Fitting a nanobody to a halobacterial output domain

The surface this nanobody covers is mostly loop, with a little strand, and is rich in aspartate. It belongs to a halobacterial output domain-containing protein, of which the sequence here may be just one domain. All structures are computed, and every gain or loss in binding is a prediction drawn from a modelled interface, with nothing measured.

Target: MSFEKFDDAGSERGRPPGSDPMVSLRKSGSIGINRPALSAYFENDDGAIMYYDADDDQIGIEPVADNEADDAAYSVTKTDSGGTIAPKTFLERYDLVPDVTTQFDPRHDDEEGLVVVDLDDPMGTHGSAEDGGDEDGAE

Starting nanobody: EVQLVESGGGVVQPGGSLRLSCVASRIIVSKHRMAWYRQTPGNQRDWLATIYKSGTIIYADSVKGRFTVSRDNAKNTVYLQMNSLRPEDTALYYCRDHKEGYWGQGTLVTVSS

Here is the predicted structure of the unmutated complex.
């Protein structure tokens, strides 16, 4: 095992399949789901019902097996690189279409059965977020 | 009801600097996703930058390196520091609370020699 251990030092760099789950909100009005998130939360599901929690500014995504069984469900389009949901009407209804494609670390809420995306806690953008941070009296 | 008041606009020469303020009432700026936009006549509002609850800031490519967002939680204020101003930065500048969808009334920045 001469060189496999160095991956721990760079675990968050160039994201190979099977790394951390990630959800992107795209400025086109679609939601991208990487392979790890797709495998973890949508492996046997082809549909998604969208929820918005305005108090906590969170999107909930309910995986459903068949997107045609419920009029509220959007299709989950699956490819080699992951999945896509095109819930543009939902995102526009709540003014959630981002100004720039933004990435999030999803969690699963076992009690609600939802994949939860916290809109106030992004991982970064395509290309990396800059941390300008809080400043006391930036006078 | 939520109010956002922008100030600090004015007339400045190219290469100059201005600092805009967005003072909020009835929300706490550190608990909301706050953003800056600008608008020139006949155009849609252009997004400039967003500061997230965590303090993470994301900038539009057109202003990255020249504009800096910060906030002062004690004053419930978000700032936009604008450096190396160009005539094309002339616009009405707005702040916005994304969570509740509120906009300010805007503050005018004019960059001219």
């Amino acid at each position: 095992m001469s060189f496999e251990k160095f991956d721990d030092a760079g675990s968050e760099r160039g994201r190979p399949p099977g790394s951390d789950p990630m959800v992107s909100l795209r400025k086109s009005g679609s939601i991208g789901i990487n392979r790890p998130a797709l495998s973890a939360y949508f492996e046997n599901d082809d549909g998604a019902i969208m929820y918005y929690d305005a108090d906590d500014d969170q999107i909930g995504i309910e995986p459903v097996a068949d997107n045609e069984a419920d009029d509220a469900a959007y299709s989950v389009t699956k490819t080699d690189s992951g999945g896509t949901i095109a819930p543009k009407t939902f995102l526009e209804r709540y003014d959630l279409v981002p100004d720039v494609t933004t990435q999030f670390d999803p969690r699963h809420d076992d009690e609600e059965g939802l994949v939860v995306v916290d809109l106030d806690d992004p991982m970064g953008t395509h290309g990396s977020a800059e941390d300008g941070g809080d400043e006391d009296g930036a006078e | 009801e939520v109010q956002l008041v922008e100030s600090g606009g004015g007339v400045v020469q190219p290469g100059g600097s201005l600092r805009l303020s967005c003072v909020a009432s009835r929300i706490i700026v550190s608990k909301h996703r706050m953003a800056w936009y600008r608008q020139t006549p006949g155009n849609q509002r252009d997004w400039l930058a967003t500061i997230y609850k965590s303090g993470t800031i994301i900038y539009a490519d057109s202003v990255k390196g020249r504009f800096t967002v910060s906030r002062d939680n004690a004053k419930n204020t978000v700032y936009l520091q604008m450096n190396s101003l160009r005539p094309e930065d002339t616009a009405l500048y707005y702040c916005r609370d994304h969570k509740e969808g509120y906009w300010g009334q805007g503050t005018l920045v004019t960059v001219s020699s």

Numbering runs sequentially along each chain rather than following an antibody scheme. At the start, the binder's Arg33 in CDR1 forms salt bridges with target Asp57 and Asp120, and its Arg96 in CDR3 pairs with target Asp95. Framework residues Tyr37 and Trp47 meet target Asp99, while Tyr52 in CDR2 lies against target Asp120 and Pro122. Every mutation is in the binder, and each step is built on and compared with the current lead, initially this design.

What happens with T50V and S54N, both in CDR2? The result is a predicted loss. The binder's Thr50 only grazes target Asp99, and its Ser54 only grazes target Asp120 and Asp121. Valine removes a hydroxyl and asparagine adds bulk, but the variant has no reliable pose, so neither its contacts nor the responsible mutation can be identified.

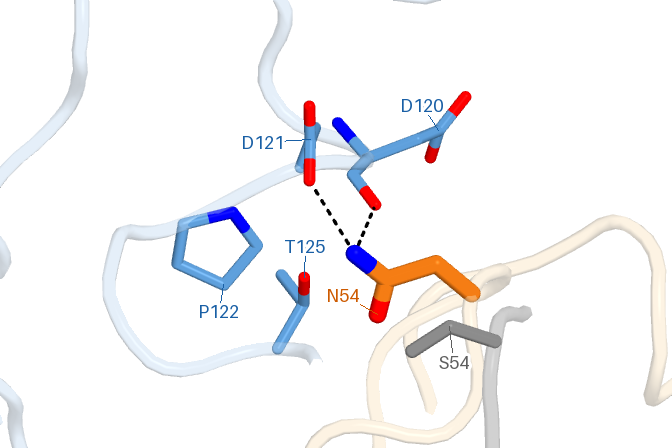
S54N near target Asp120, Asp121, Pro122 and Thr125, with the old side chain gray, the new one orange and target residues blue. Throughout, dashed lines are the polar contacts of just the one model drawn; only those that persist from model to model count as bonds in the text.

How does the design respond to H32R in CDR1 with T56I in CDR2? The predicted effect is about neutral, and the current lead stays. Neither histidine nor arginine at binder position 32 keeps a steady hold on the target. At 56, threonine brushes target Ala129 and Glu130, whereas isoleucine rests against target Pro122. This nonpolar contact brings the pair no net benefit.

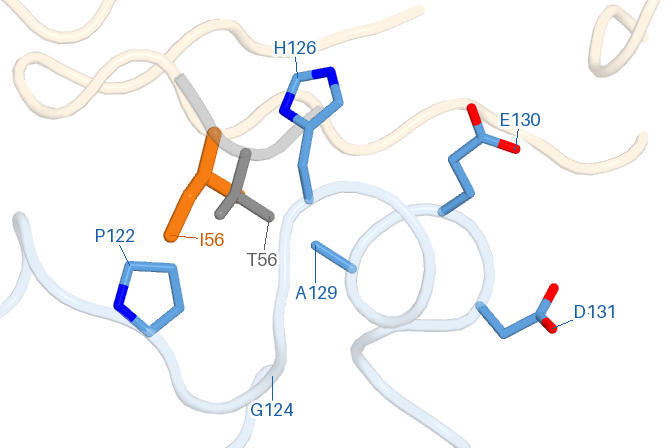
T56I among target Pro122, Gly124, His126 and Glu130.

What of R33I in CDR1 together with G55I in CDR2? The modelled interface deteriorates, and no dependable pose emerges. Isoleucine cannot reproduce the salt bridges from binder Arg33 to target Asp57 and Asp120, or its hydrogen bond to the backbone of target Leu119. That is a plausible cause, although replacing the flexible Gly55, which skims target Asp131 to Gly133, may also matter.

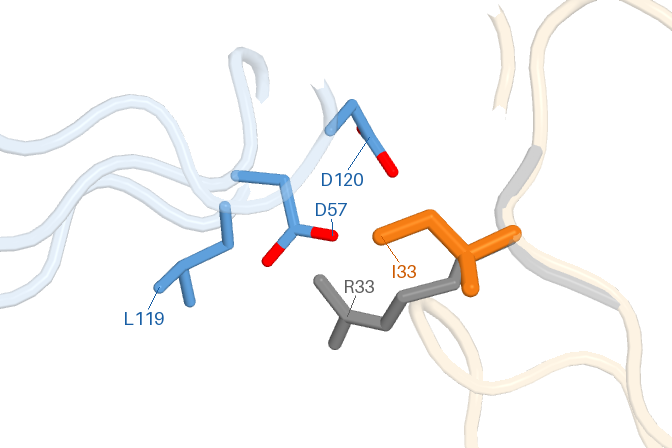
R33I beside target Asp57, Leu119 and Asp120, with the variant laid onto the earlier design's pose.

What does T56V do by itself in CDR2? It brings a predicted gain and becomes the current lead. Valine has nearly threonine's shape, with a methyl in place of the hydroxyl, and it trades faint contact with target Ala129 and Glu130 for packing against Pro122 and Gly124. The pose shifts, and binder Ser54 now makes a backbone-to-backbone hydrogen bond with target Asp120 while also bonding to and resting against Asp121. A compact nonpolar group probably helps seat the loop. Isoleucine also reached the proline, but its extra bulk or the accompanying H32R may have offset the benefit.

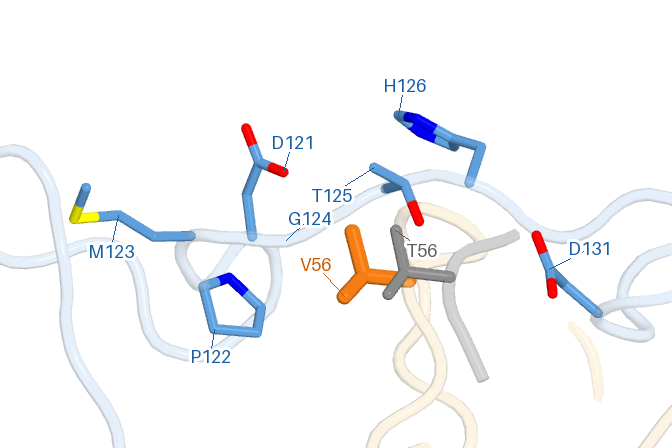
T56V with the target loop from Asp121 to His126.

How do the CDR2 mutations G55L and Y59R fare? The predicted loss is large. In the current lead, binder Gly55 lightly touches target His126 and Gly127, and Tyr59 has no lasting contact. The variant cannot be placed with confidence, so the contacts do not show whether the added bulk or the added charge is at fault.

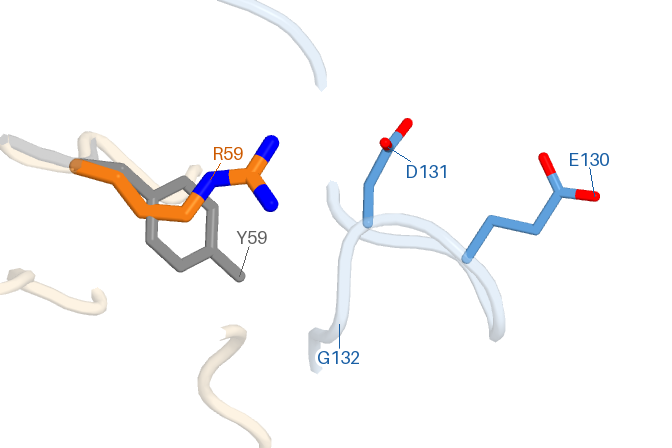
Y59R near target Glu130, Asp131 and Gly132, with the variant laid onto the earlier design's pose.

What follows from I58Q in CDR2 and K99R in CDR3? The modelled interface improves, and both mutations join the current lead. As the pose shifts, binder position 58 exchanges isoleucine's packing on target Pro122 for a glutamine hydrogen bond to Thr102, a strand residue. Arginine at 99 keeps lysine's hydrogen bond to the backbone of target Ala54. The new polar contact is an appealing explanation, but neither mutation is tested alone.

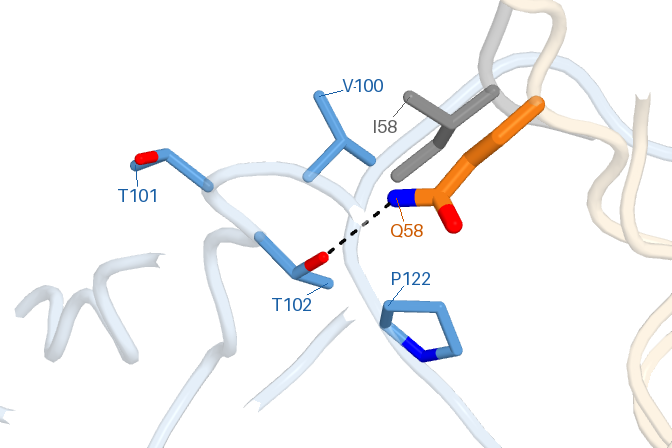
I58Q beside target Val100, Thr101, Thr102 and Pro122.

Where does K53R in CDR2 take the design? Its predicted effect is negative. Like lysine, arginine lies against target Asp120, and it adds a salt bridge there. Yet the pose moves, and binder Ser54 loses its backbone-to-backbone bond with target Asp120 and its packing on Asp121. The new charge pair seems to cost more in the neighbor's fit than it earns.

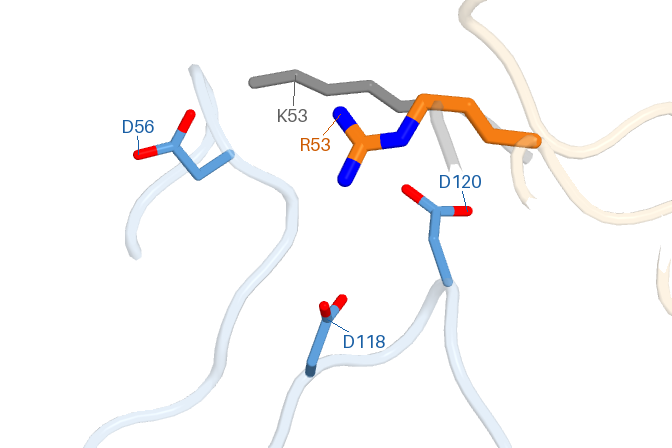
K53R near target Asp56, Asp118 and Asp120.

What is the effect of G55E in CDR2? The modelled interface is about as good as before, so the current lead is retained. Binder Gly55 by now shares a backbone hydrogen bond with target Gly127. In the shifted pose, glutamate lacks that bond and merely grazes target Glu130. Glycine thus appears dispensable here, although the contacts do not explain why the lost bond costs so little.

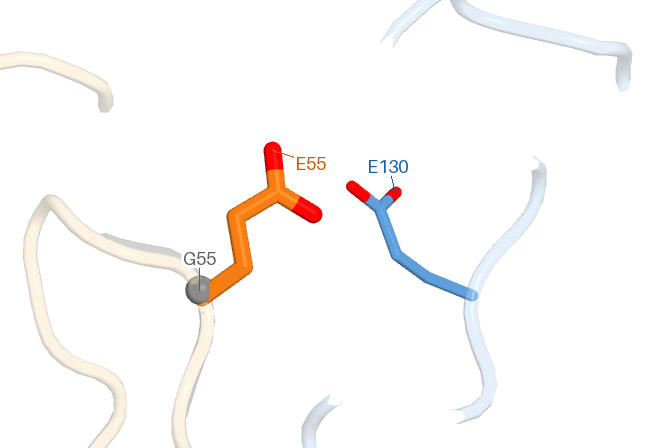
G55E near target Glu130, with the old binder laid onto the new pose.

What comes of pairing T50K with I57S in CDR2? The modelled interface deteriorates sharply. Binder Lys50 forms a salt bridge with target Asp99, which threonine hardly reached. Ser57 keeps isoleucine's backbone bond to target Thr125 but gives up its packing on Gly127. In the altered pose, binder Tyr37 loses its hold on target Asp99, and binder Arg96 separates from target Asp95. New contacts from binder Arg33 to target Asp120 and from binder Gln58 to target Val100 do not compensate. Lysine may displace the aspartate's existing partner, though the smaller serine could share the blame.

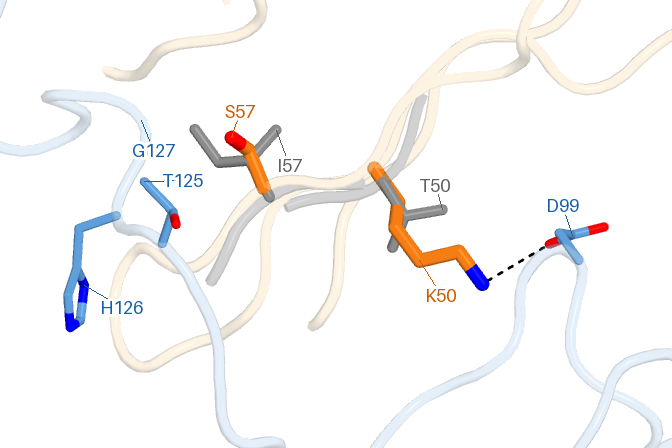
I57S and T50K with target Asp99, Thr125, His126 and Gly127, the old binder laid onto the new pose.

How does the interface take R33K in CDR1 and R96F in CDR3? This step gives a predicted loss. Binder Arg33 pairs with target Asp57 and bonds to the Leu119 backbone, and binder Arg96 pairs with target Asp95, but neither replacement finds a steady partner. Binder Tyr37 also stops packing against target Asp99. Lysine keeps the charge, so arginine's reach and broad hydrogen-bonding tip probably matter at 33, while phenylalanine offers no charge at 96. The separate costs are unknown.

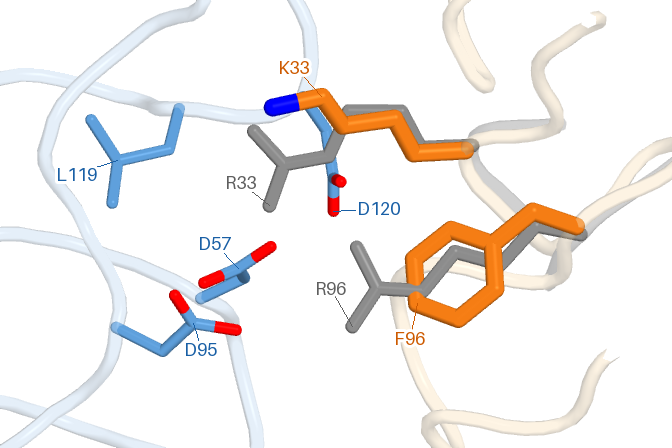
R33K and R96F with target Asp57, Asp95, Leu119 and Asp120.

What happens when S54D accompanies G55L in CDR2? The predicted effect is negative. Binder Asp54 gains a backbone hydrogen bond to target His126, but it loses serine's bonds to target Asp120 and Asp121 and brings a negative charge close to the latter. Leu55 retains glycine's backbone bond with target Gly127 and adds packing on Asp131. Binder Arg33 and Gln58 again pick up target Asp120 and Val100, respectively. Since leucine is accommodated, repulsion and lost bonds at 54 are the likelier cause.

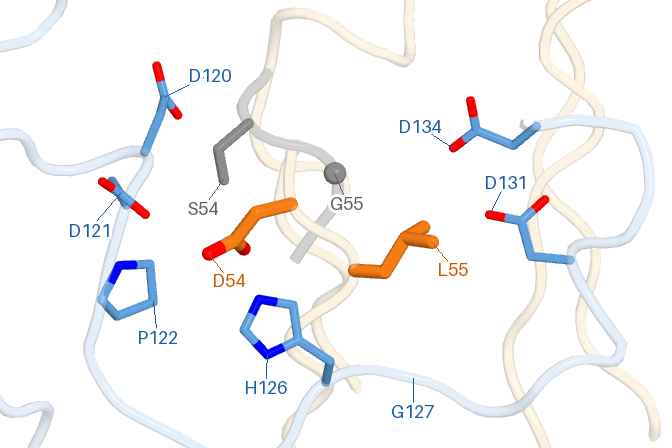
S54D and G55L near target Asp120, Asp121, His126, Gly127 and Asp131.

And what of G55Y with Q58D, also in CDR2? The predicted effect is strongly negative, with no trustworthy pose. The replaced binder residues supplied a backbone bond to target Gly127 and a hydrogen bond to target Thr102. Tyrosine might crowd the loop, and aspartate is shorter than glutamine and adds negative charge against an acidic protein, but both explanations are conjecture.

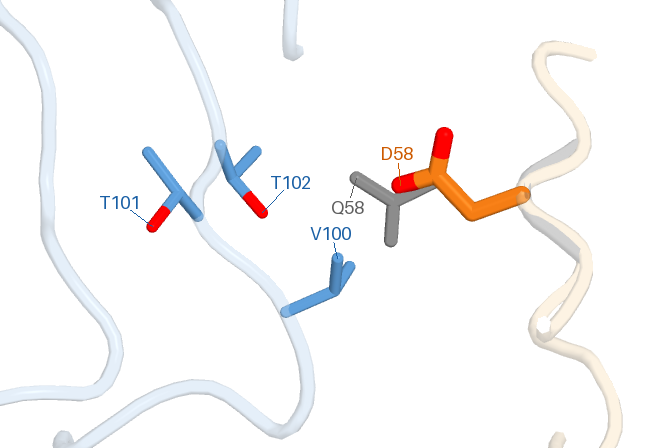
Q58D near target Val100, Thr101 and Thr102, with the variant laid onto the earlier design's pose.

What does K53S do in CDR2? The predicted effect is essentially nil, and the current lead stands. Despite a shift in pose, serine sits against target Asp120 as lysine did. This suggests that the binder needs neither length nor positive charge at this position.

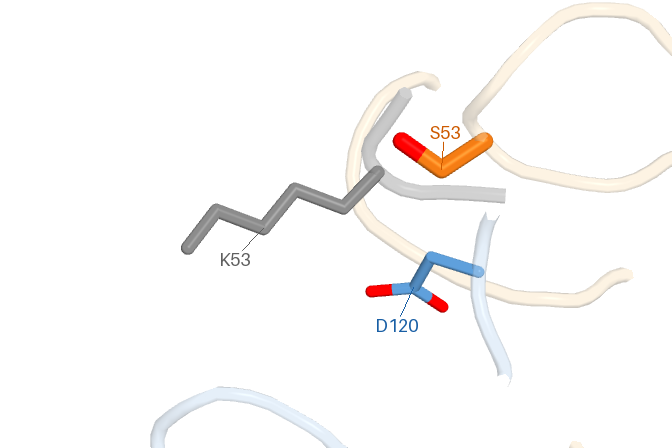
K53S beside target Asp120.

How does S54A, next door in CDR2, turn out? It produces a large predicted loss. Removing just the hydroxyl turns the binder's hydrogen bonds with target Asp120 and Asp121 into glancing contact, and the pose shifts. Binder Arg33 gains a backbone bond to target Asp120 and binder Arg99 settles against target Asp55, without making up the difference. The hydroxyl probably anchors the loop so that its backbone can bond too, which also fits the losses in the asparagine and aspartate variants.

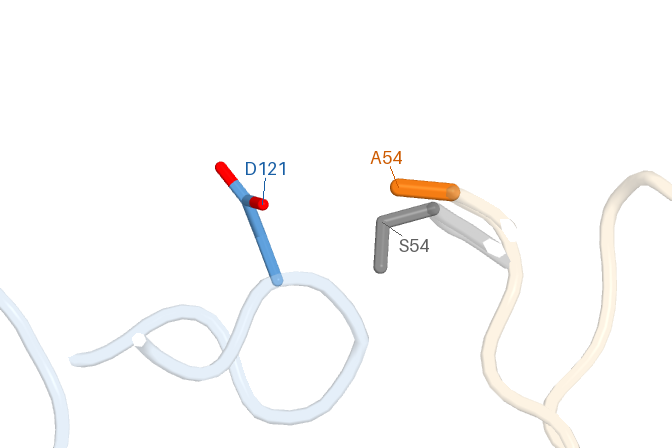
S54A near target Asp121, with the old binder laid onto the new pose.

What results from K53S in CDR2 combined with H98L in CDR3? The modelled interface improves, and both mutations enter the current lead. Binder Ser53 still lies against target Asp120. His98 grazed target Asp99, and Leu98 lightly touches both Asp95 and Asp99. The pose adjusts, and binder Arg33 now packs against target Leu119. Because K53S alone was neutral, the gain appears to need H98L, either by itself or in combination, though leucine's faint contacts do not explain it.

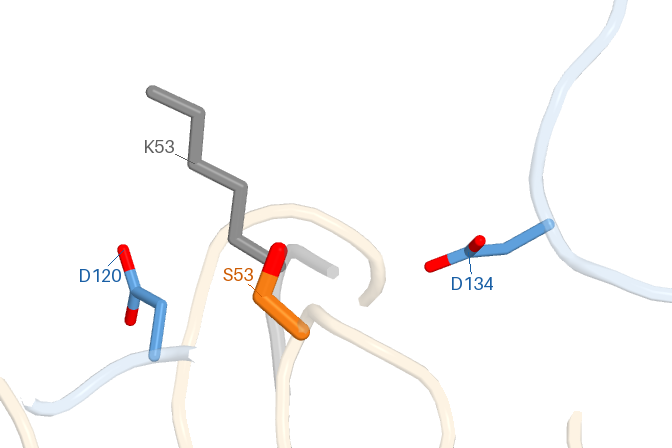
K53S with target Asp120 and Asp134.

This design is the best overall. It carries K53S, T56V, I58Q, H98L and K99R, with a confidently modelled interface and a large predicted gain over the start.

Final nanobody: EVQLVESGGGVVQPGGSLRLSCVASRIIVSKHRMAWYRQTPGNQRDWLATIYSSGVIQYADSVKGRFTVSRDNAKNTVYLQMNSLRPEDTALYYCRDLREGYWGQGTLVTVSS

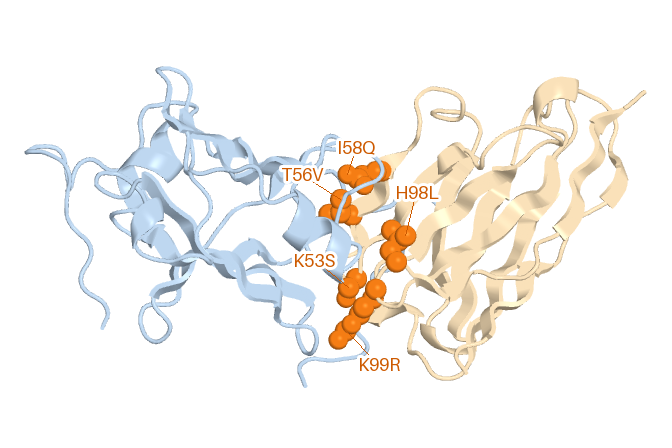
The whole final complex, with the target pale blue, the binder pale orange and the side chains that differ from the start as orange spheres.

For this target, the predictions favor a CDR2 fitted closely along the loop from Asp120 to Gly127. On the binder, that means serine at 54 to hydrogen-bond with target Asp120 and Asp121, a compact nonpolar valine at 56 against target Pro122, and backbone bonding from 57 to target Thr125. Serine suffices at 53. Glutamine at 58 reaching target Thr102, arginine at 99 reaching the target backbone at Ala54 and Asp55, and leucine at 98 are favored on the evidence of paired mutations. Around this core, the models favor keeping binder Arg33 and Arg96 opposite target Asp57 and Asp95, and the aromatic Tyr37 and Trp47 against target Asp99.

The predictions argue against removing the hydroxyl at binder position 54 or placing an acid there. Bulky hydrophobic residues at 55 appear only in losing pairs, so they merit caution. Adding positive charge is no sure route to this acidic surface either: the variants with Lys50 and Arg53 each form a new salt bridge, lose established contacts and are predicted to bind less well.